# Nanobody substitutions against a YCII-related domain

The target is a YCII-related domain-containing protein, possibly just one domain of it. The binder, a nanobody, meets a largely helical surface that mixes charged, polar and nonpolar side chains.

Target sequence: MYFLLFYDYIENVVDKRTPYREAHLALVNEYLEQGEIQLAGAFADPVDGAVLVFKTENKEHIEEFVRQDPYVQNGLVTKWRIREWRVVTGK

Starting nanobody: QVQLQESGGGLVQPGGSLRLSCAASGSVSSIYNSGWYRQPPGKQREWVATIFRRGGMLYADSVKGRFAISRDNAKNTVYLQMNDLKPEDTAVYYCNAFSLSGTSWGQGTQVTVSS

A model of the two together, with the target as the first chain:
């Protein structure tokens, strides 16, 4: 099953994320290596949110990712939500 | 709430070793992960290492192969073993813990690597 994880970021997240960005990307890369994250990115102009594409049979794995994410843990994410994504084309 | 106390910092020569400790008290059973950050002089705080409740470990590229994070659950203590220390490792080292009650930080311990 595919899911979208949406993040909403605080104002000026690009500046504020600097101390946590390497830890965040290391976590993302771990999930990517395990095949659960397929693609992840921040929105551009403005950088006010992100979407992470998950492929998993267990939505709890996405919630565990959120709890472990230094962006969430350090208050850079003001809101997050998970939506099931019915993929029609592209993989 | 979780309270954290670092110890083990000091002055060391390049190539030397130090072991930092981070003792946790309070609601320690709810901790999802613990980690180390550092703040070099005049720079922003940067991530060093993380240990997860289930034992997974992640490291910043700048410390891979030189630093090792570990945990003693009986003592509620997380360690950072720092080997082959370099002048650029000079910083105040902070431990943190993430739990259901939020994020906790220690007060920091100074590590100075100087010849």
């Amino acid at each position: 099953m595919y899911f979208l994880l949406f993040y909403d970021y605080i104002e000026n997240v690009v500046d504020k994320r600097t101390p946590y960005r390497e830890a965040h990307l290391a976590l993302v890369n771990e999930y990517l290596e395990q095949g659960e994250i397929q693609l992840a990115g921040a929105f551009a102009d403005p950088v006010d949110g992100a979407v992470l594409v998950f492929k998993t049979e267990n939505k709890e794995h996405i919630e565990e990712f959120v709890r472990q994410d230094p962006y969430v843990q350090n208050g850079l994410v003001t809101k997050w939500r998970i939506r099931e994504w019915r993929v029609v084309t592209g993989k | 709430q979780v309270q954290l106390q670092e110890s083990g910092g000091g002055l060391v020569q390049p190539g030397g070793s130090l072991r930092l400790s981070c003792a946790a008290s309070g609601s320690v059973s709810s901790i999802y992960n613990s980690g180390w950050y550092r703040q070099p002089p005049g720079k922003q705080r940067e991530w060093v290492a993380t240990i997860f409740r289930r034992g997974g470990m992640l490291y910043a590229d700048s410390v891979k192969g030189r630093f090792a994070i570990s945990r003693d659950n009986a003592k509620n203590t997380v360690y950072l073993q720092m080997n082959d220390l370099k002048p650029e490792d000079t910083a105040v080292y902070y431990c943190n813990a993430f739990s259901l009650s939020g994020t906790s930080w220690g007060q920091g311990t100074q590590v100075t690597v100087s010849s």

Every structure and binding change here is a computed prediction, not a measurement. Numbering runs sequentially along each chain, with no antibody scheme. Substitutions are always in the binder, and each trial builds on, and is compared with, the best design so far.

## Trial 1: Y32→R, N33→Q, F52→G

In CDR1, Y32 rests against target R67, and N33 hydrogen-bonds to target Q73 and the Q68 backbone. F52, in CDR2, lies against Q68. Does predicted binding go up, go down or stay flat?

Down, with no reliable placement on the target. Arginine may repel R67, and glycine leaves no side chain to meet Q68.

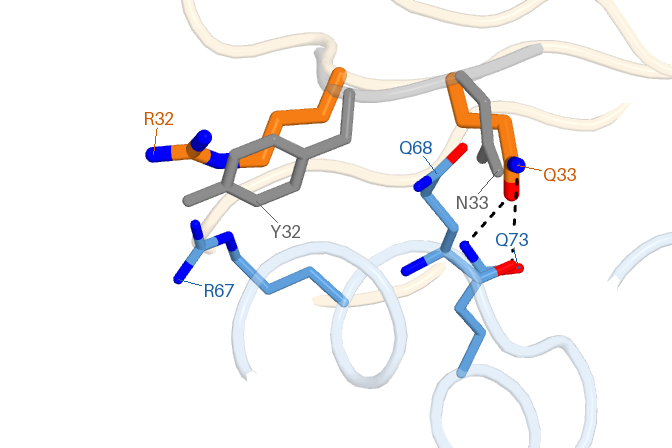
N33→Q and Y32→R near target R67, Q68 and Q73, with old side chains gray, new ones orange and target residues blue. The close-ups each come from a single predicted structure, whose polar contacts are dashed; some don't hold up in repeat predictions, and the text doesn't count them.

## Trial 2: R54→K, L58→R, F98→L

In CDR2, R54 forms a salt bridge with target E64, and L58 touches target A26 and L27. F98, in CDR3, leans on target Q73. Do these substitutions make a better predicted binder?

No, a worse one, whose position is uncertain. Lysine keeps the charge at 54, but arginine at 58 may suit its nonpolar neighbours poorly.

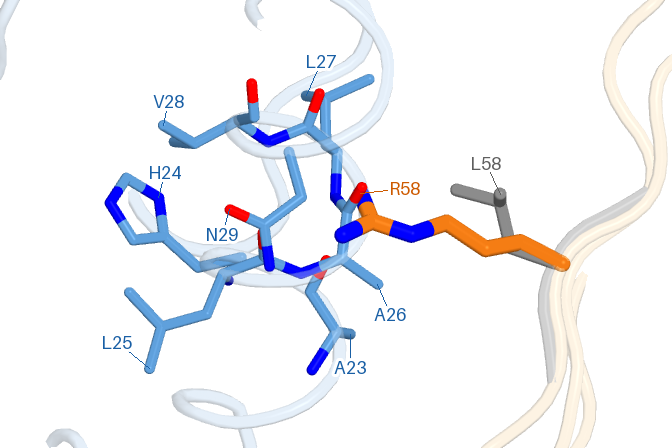
L58→R overlaid near target A26 and L27.

## Trial 3: N33→L, T103→N

N33 and CDR3's T103 hydrogen-bond to the backbone of target Q68 and Q73 respectively, and N33 also bonds to Q73. What happens to complex formation?

It is predicted to be disfavoured, and no clear arrangement emerges. Leucine's side chain cannot hydrogen-bond, which may contribute.

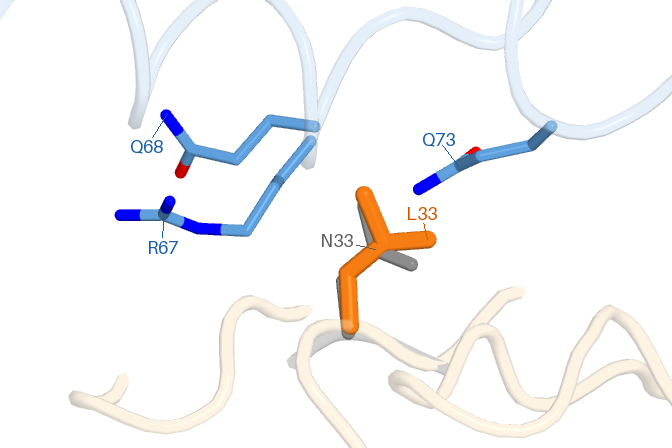
N33→L overlaid near target R67, Q68 and Q73.

## Trial 4: F98→Q, T103→Q

Both CDR3 residues meet target Q73, F98 through its ring and T103 through a hydrogen bond to the target backbone. Is this pair affinity-enhancing, affinity-reducing or neutral?

Affinity-reducing, by prediction. Glutamines could in principle bond to Q73, but the modelled complex is too uncertain to explain the loss.

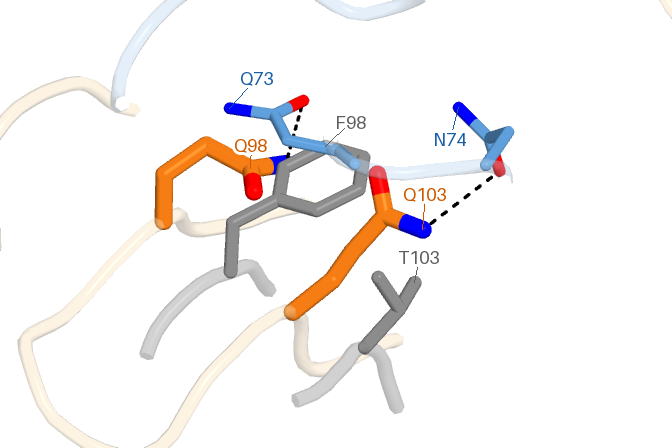
F98→Q and T103→Q near target Q73 and N74.

## Trial 5: N33→F, F52→L

Both positions meet target Q68, N33 by a hydrogen bond and F52 by close contact. Is the variant predicted to strengthen or weaken binding?

To weaken it, with no dependable binding geometry. A bulky nonpolar ring may fit badly where N33 has polar partners.

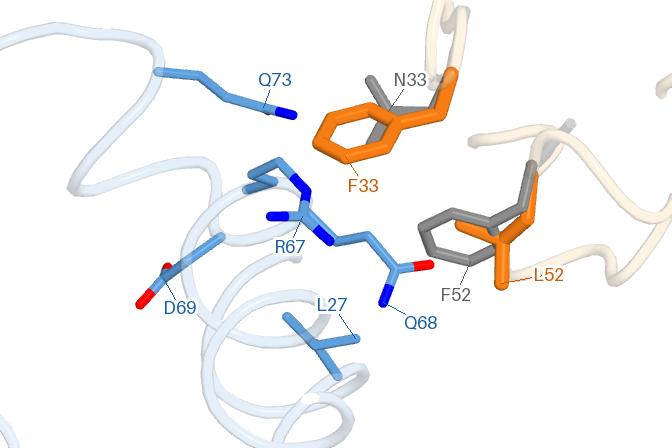
N33→F and F52→L overlaid near target L27, Q68 and Q73.

## Trial 6: N33→D, F52→W

Here N33, bonded to target Q68 and Q73, gains a charge, while F52's ring against Q68 grows. What would you expect for binding strength?

The prediction is weaker binding, without a settled placement. Aspartate keeps asparagine's shape but cannot donate side-chain hydrogen bonds, and tryptophan may crowd the site.

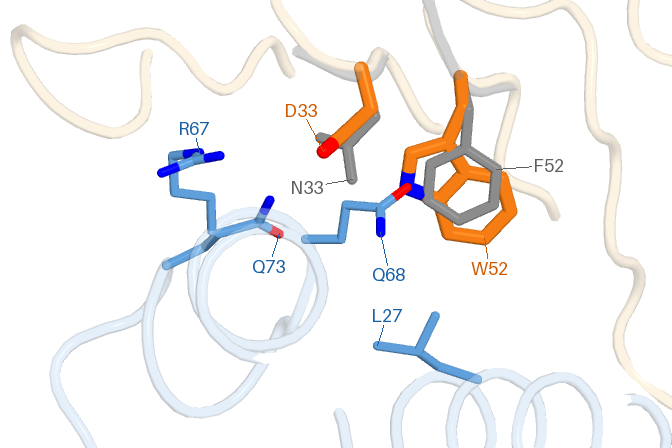
F52→W and N33→D overlaid near target L27, Q68 and Q73.

## Trial 7: Y32→Q, N33→V, F98→D

Y32 and F98 lie against target R67 and Q73 respectively, and N33 bonds to target Q68 and Q73. Is predicted binding up, down or flat?

Down, and the binder's position is unresolved. Losing both rings along with N33's amide may remove too much of the contact surface.

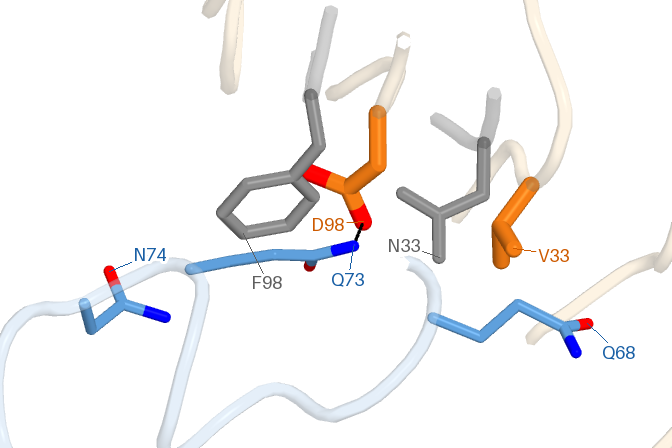
N33→V and F98→D near target Q68, Q73 and N74.

## Trial 8: F52→E, R54→S, F98→Y

F52 touches target Q68, R54 pairs with target E64, and F98 meets target Q73. Is the result a better predicted binder?

No, a worse one, with no trustworthy fit. CDR2 loses a positive charge and gains a negative one, plausibly a poor match for nearby glutamates.

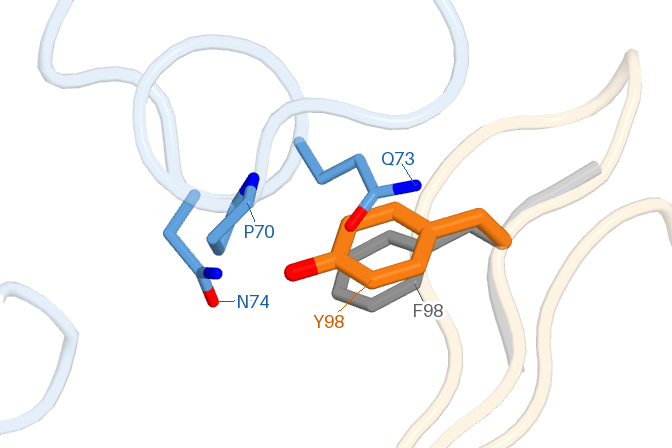
F98→Y overlaid near target P70, Q73 and N74.

## Trial 9: R54→I, L58→S, F98→L

R54 pairs with target E64, L58 covers target A26 and L27, and F98 touches target Q73. How does complex formation respond?

It is predicted to be disfavoured, and the placement is unreliable. Isoleucine cannot form the salt bridge and serine covers less surface, so either could contribute.

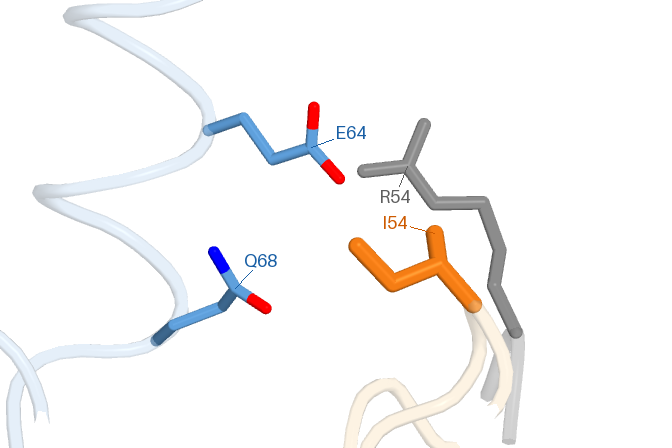
R54→I overlaid near target E64 and Q68.

## Trial 10: I31→L, L58→Y, T103→Q

I31, in CDR1, has no consistent target contact. L58 sits against target A26 and L27, and T103 bonds to the target Q73 backbone. Is the set affinity-enhancing, affinity-reducing or neutral?

Predicted to be strongly affinity-enhancing, so all three substitutions carry forward. Y58 lies across target A26, N29 and E30 and hydrogen-bonds to E30, including its backbone. Q103 rests on Q73, while L31 still has no regular partner.

The interface also shifts. Y32 adds contacts with target E64 and Q68. N33 gains a bond to Q68 and loses its bond to Q73, F52 leaves Q68, and framework Y37 leaves target Y20.

Tyrosine seems well suited here, with a ring to cover the helix and a hydroxyl for polar partners. No variant isolates its contribution, however.

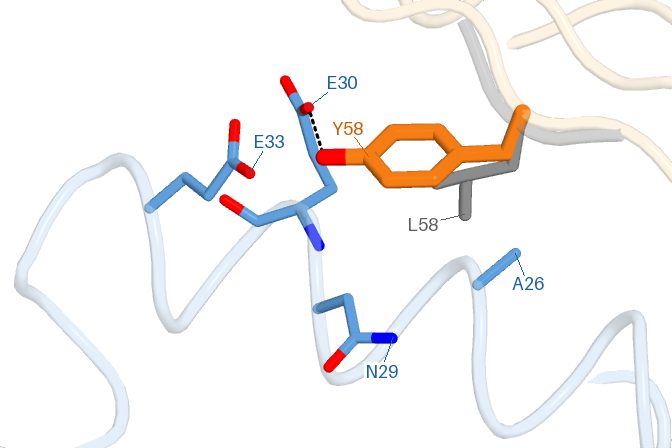
L58→Y in an overlay near target A26, N29, E30 and E33.

## Trial 11: N33→L, Y58→W

N33 now bonds to target Q68, while Y58 spans target A26, N29 and E30 and bonds to E30. Should this pair strengthen or weaken binding?

It is predicted to weaken it greatly, leaving no credible placement. Removing both the amide and the hydroxyl may undo hydrogen bonding on separate parts of the site.

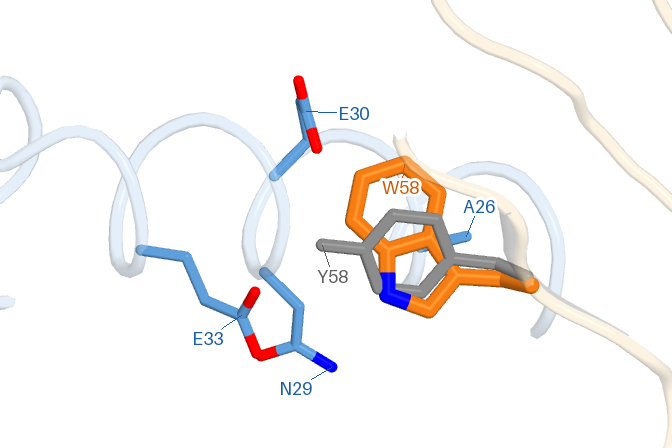
Y58→W overlaid near target A26, N29, E30 and E33.

## Trial 12: N33→R, S34→T, Q103→N

N33 bonds to target Q68, neighbouring S34 has no lasting target contact, and Q103 leans on target Q73. What, if anything, happens to binding strength?

A large drop is predicted, with the complex poorly defined. Arginine may be too long for position 33, and asparagine too short for 103.

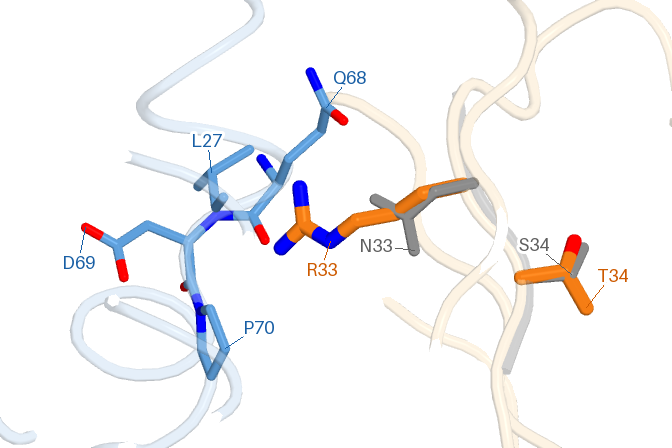
N33→R and S34→T overlaid near target L27, Q68, D69 and P70.

## Trial 13: R54→A, G56→S

In the best design so far, R54 lies against target Q34, and G56, also in CDR2, grazes target E30. Is predicted binding up, down or flat?

About flat, so neither substitution is kept. A54 only brushes E30 and Q34, while S56 hydrogen-bonds to E30. Binder Y32, F52 and F98 lose contact with target R67, A26 and P70 respectively. The new bond may offset these losses, or R54 may simply contribute little.

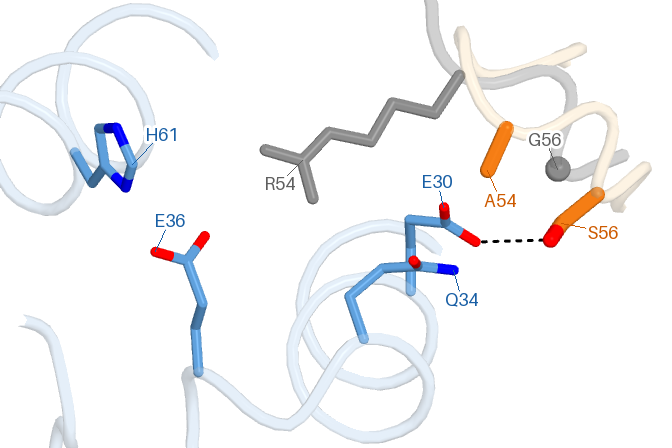
R54→A and G56→S near target E30, Q34 and E36.

## Trial 14: N33→L, G56→F, F98→Y

N33 bonds to target Q68, G56 skims target E30, and F98 nestles against target Q68, P70 and Q73. Does this set make a better predicted binder?

No, a far worse one, with no convincing fit. Leucine again removes the amide at 33, and a ring at 56 may crowd E30.

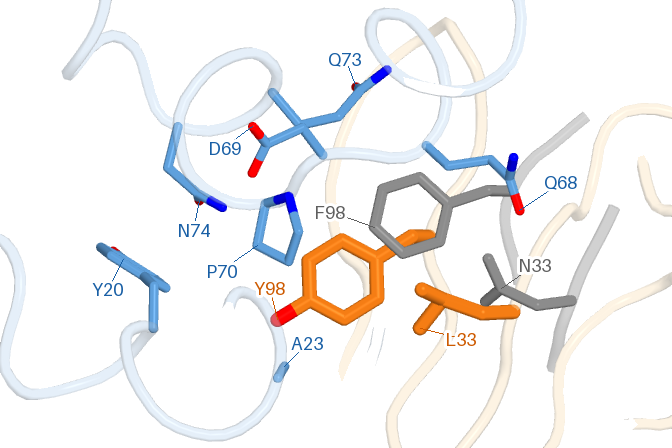
F98→Y and N33→L near target Q68, P70 and Q73.

## Trial 15: F98→Q, L100→E

In CDR3, F98 contacts target Q68, P70 and Q73, while L100 only just reaches target R67. What do you predict for complex formation?

It is predicted to be favoured, and both substitutions carry forward. Q98 keeps contact with Q68 and hydrogen-bonds to Q73, a plausible benefit of placing an amide among glutamines. E100 sits near the like-charged target E60, which does not explain a gain, and Y32 no longer lies snugly against R67.

Glutamines at both 98 and 103 fared worse in trial 4, so their value seems to depend on the rest of the binder.

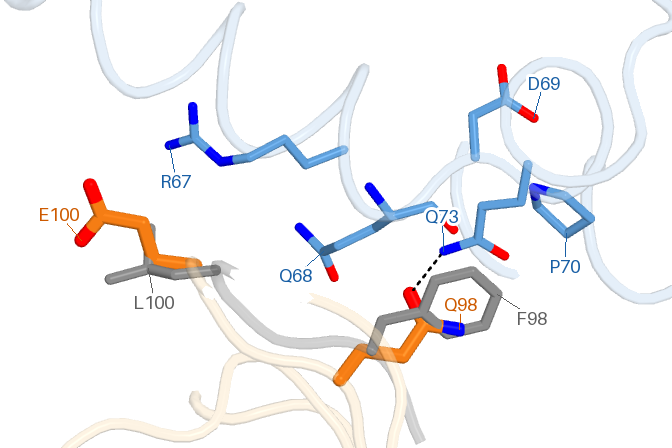
F98→Q and L100→E near target R67, Q68, P70 and Q73.

## Trial 16: R53→Y, R54→H

In CDR2, R53 forms a salt bridge with target E64. R54 forms one with target E36 and touches target Q34. Is the pair affinity-enhancing, affinity-reducing or neutral?

Predicted to be sharply affinity-reducing, with no reliable placement. Tyrosine and mostly neutral histidine probably match these acidic partners poorly. Since R54→A is tolerated alongside G56→S in trial 13, position 53 may matter more.

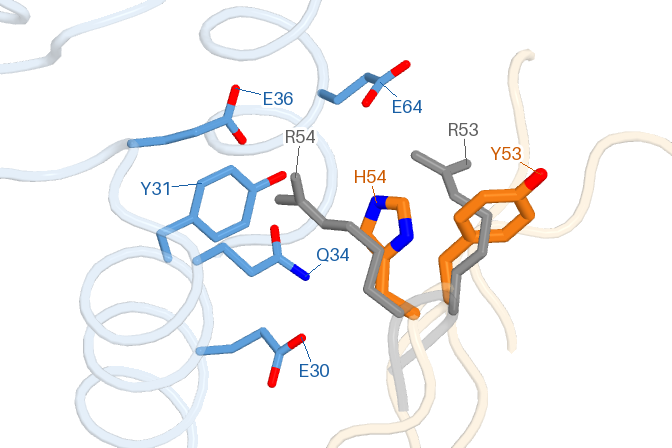
R54→H and R53→Y near target Q34, E36 and E64.

## Trial 17: Y32→D, R53→Y

Y32 lies against target E64 and Q68 and hydrogen-bonds to target R67, while R53 pairs with E64. Is this variant predicted to strengthen or weaken binding?

To weaken it greatly. D32 forms a salt bridge with R67 and still touches Q68, but Y53 finds no consistent partner. Y58 gains a bond to target E33 and loses the one to the E30 backbone. Q98 settles against target Q73, and binder S99's backbone bonds to R67.

Both substitutions give up contact with E64, and the new interactions apparently cannot compensate.

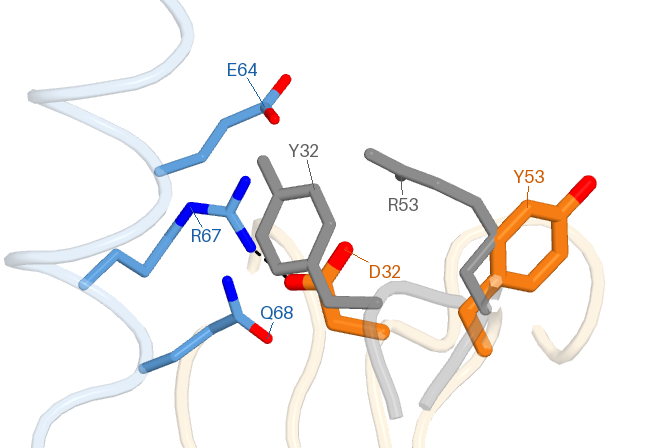
Y32→D and R53→Y near target E64, R67 and Q68.

## The overall best design

The design from trial 15 is the best overall. It carries I31→L, L58→Y, F98→Q, L100→E and T103→Q, and is predicted to bind far better than the start, with a confidently modelled interface.

Final nanobody: QVQLQESGGGLVQPGGSLRLSCAASGSVSSLYNSGWYRQPPGKQREWVATIFRRGGMYYADSVKGRFAISRDNAKNTVYLQMNDLKPEDTAVYYCNAQSESGQSWGQGTQVTVSS

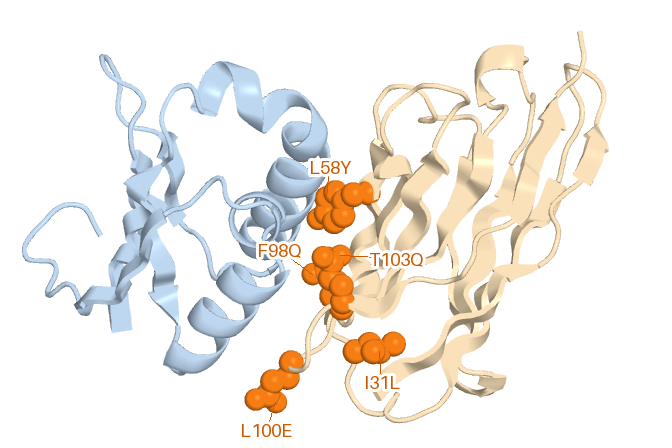
The whole final complex, with the target pale blue, the binder pale orange and side chains that differ from the start as orange spheres.

## What this target wants from a binder

Along the target helix from E22 to E30, the predictions favour aromatic side chains. Framework W47 covers E22, A23 and A26, F52 covers A26, L27 and E30, and Y58 combines ring contact with hydrogen bonds at N29 and E30.

Around target E64, R67, Q68 and Q73, they favour hydrogen-bonding side chains: tyrosine at binder position 32, asparagine at 33, and glutamines at 98 and 103 in the company of the other retained substitutions. Arginine at 53 supplies a positive partner for E64. R54 pairs with target E36 but appears more replaceable.

The predictions argue against removing CDR2's arginines together, or trading the E64 contacts for a salt bridge to R67. Every variant that replaces N33 or F52 also fares worse, so both are best kept. Because substitutions always come in groups, these preferences are inferences, and L31 and E100 may simply be passengers.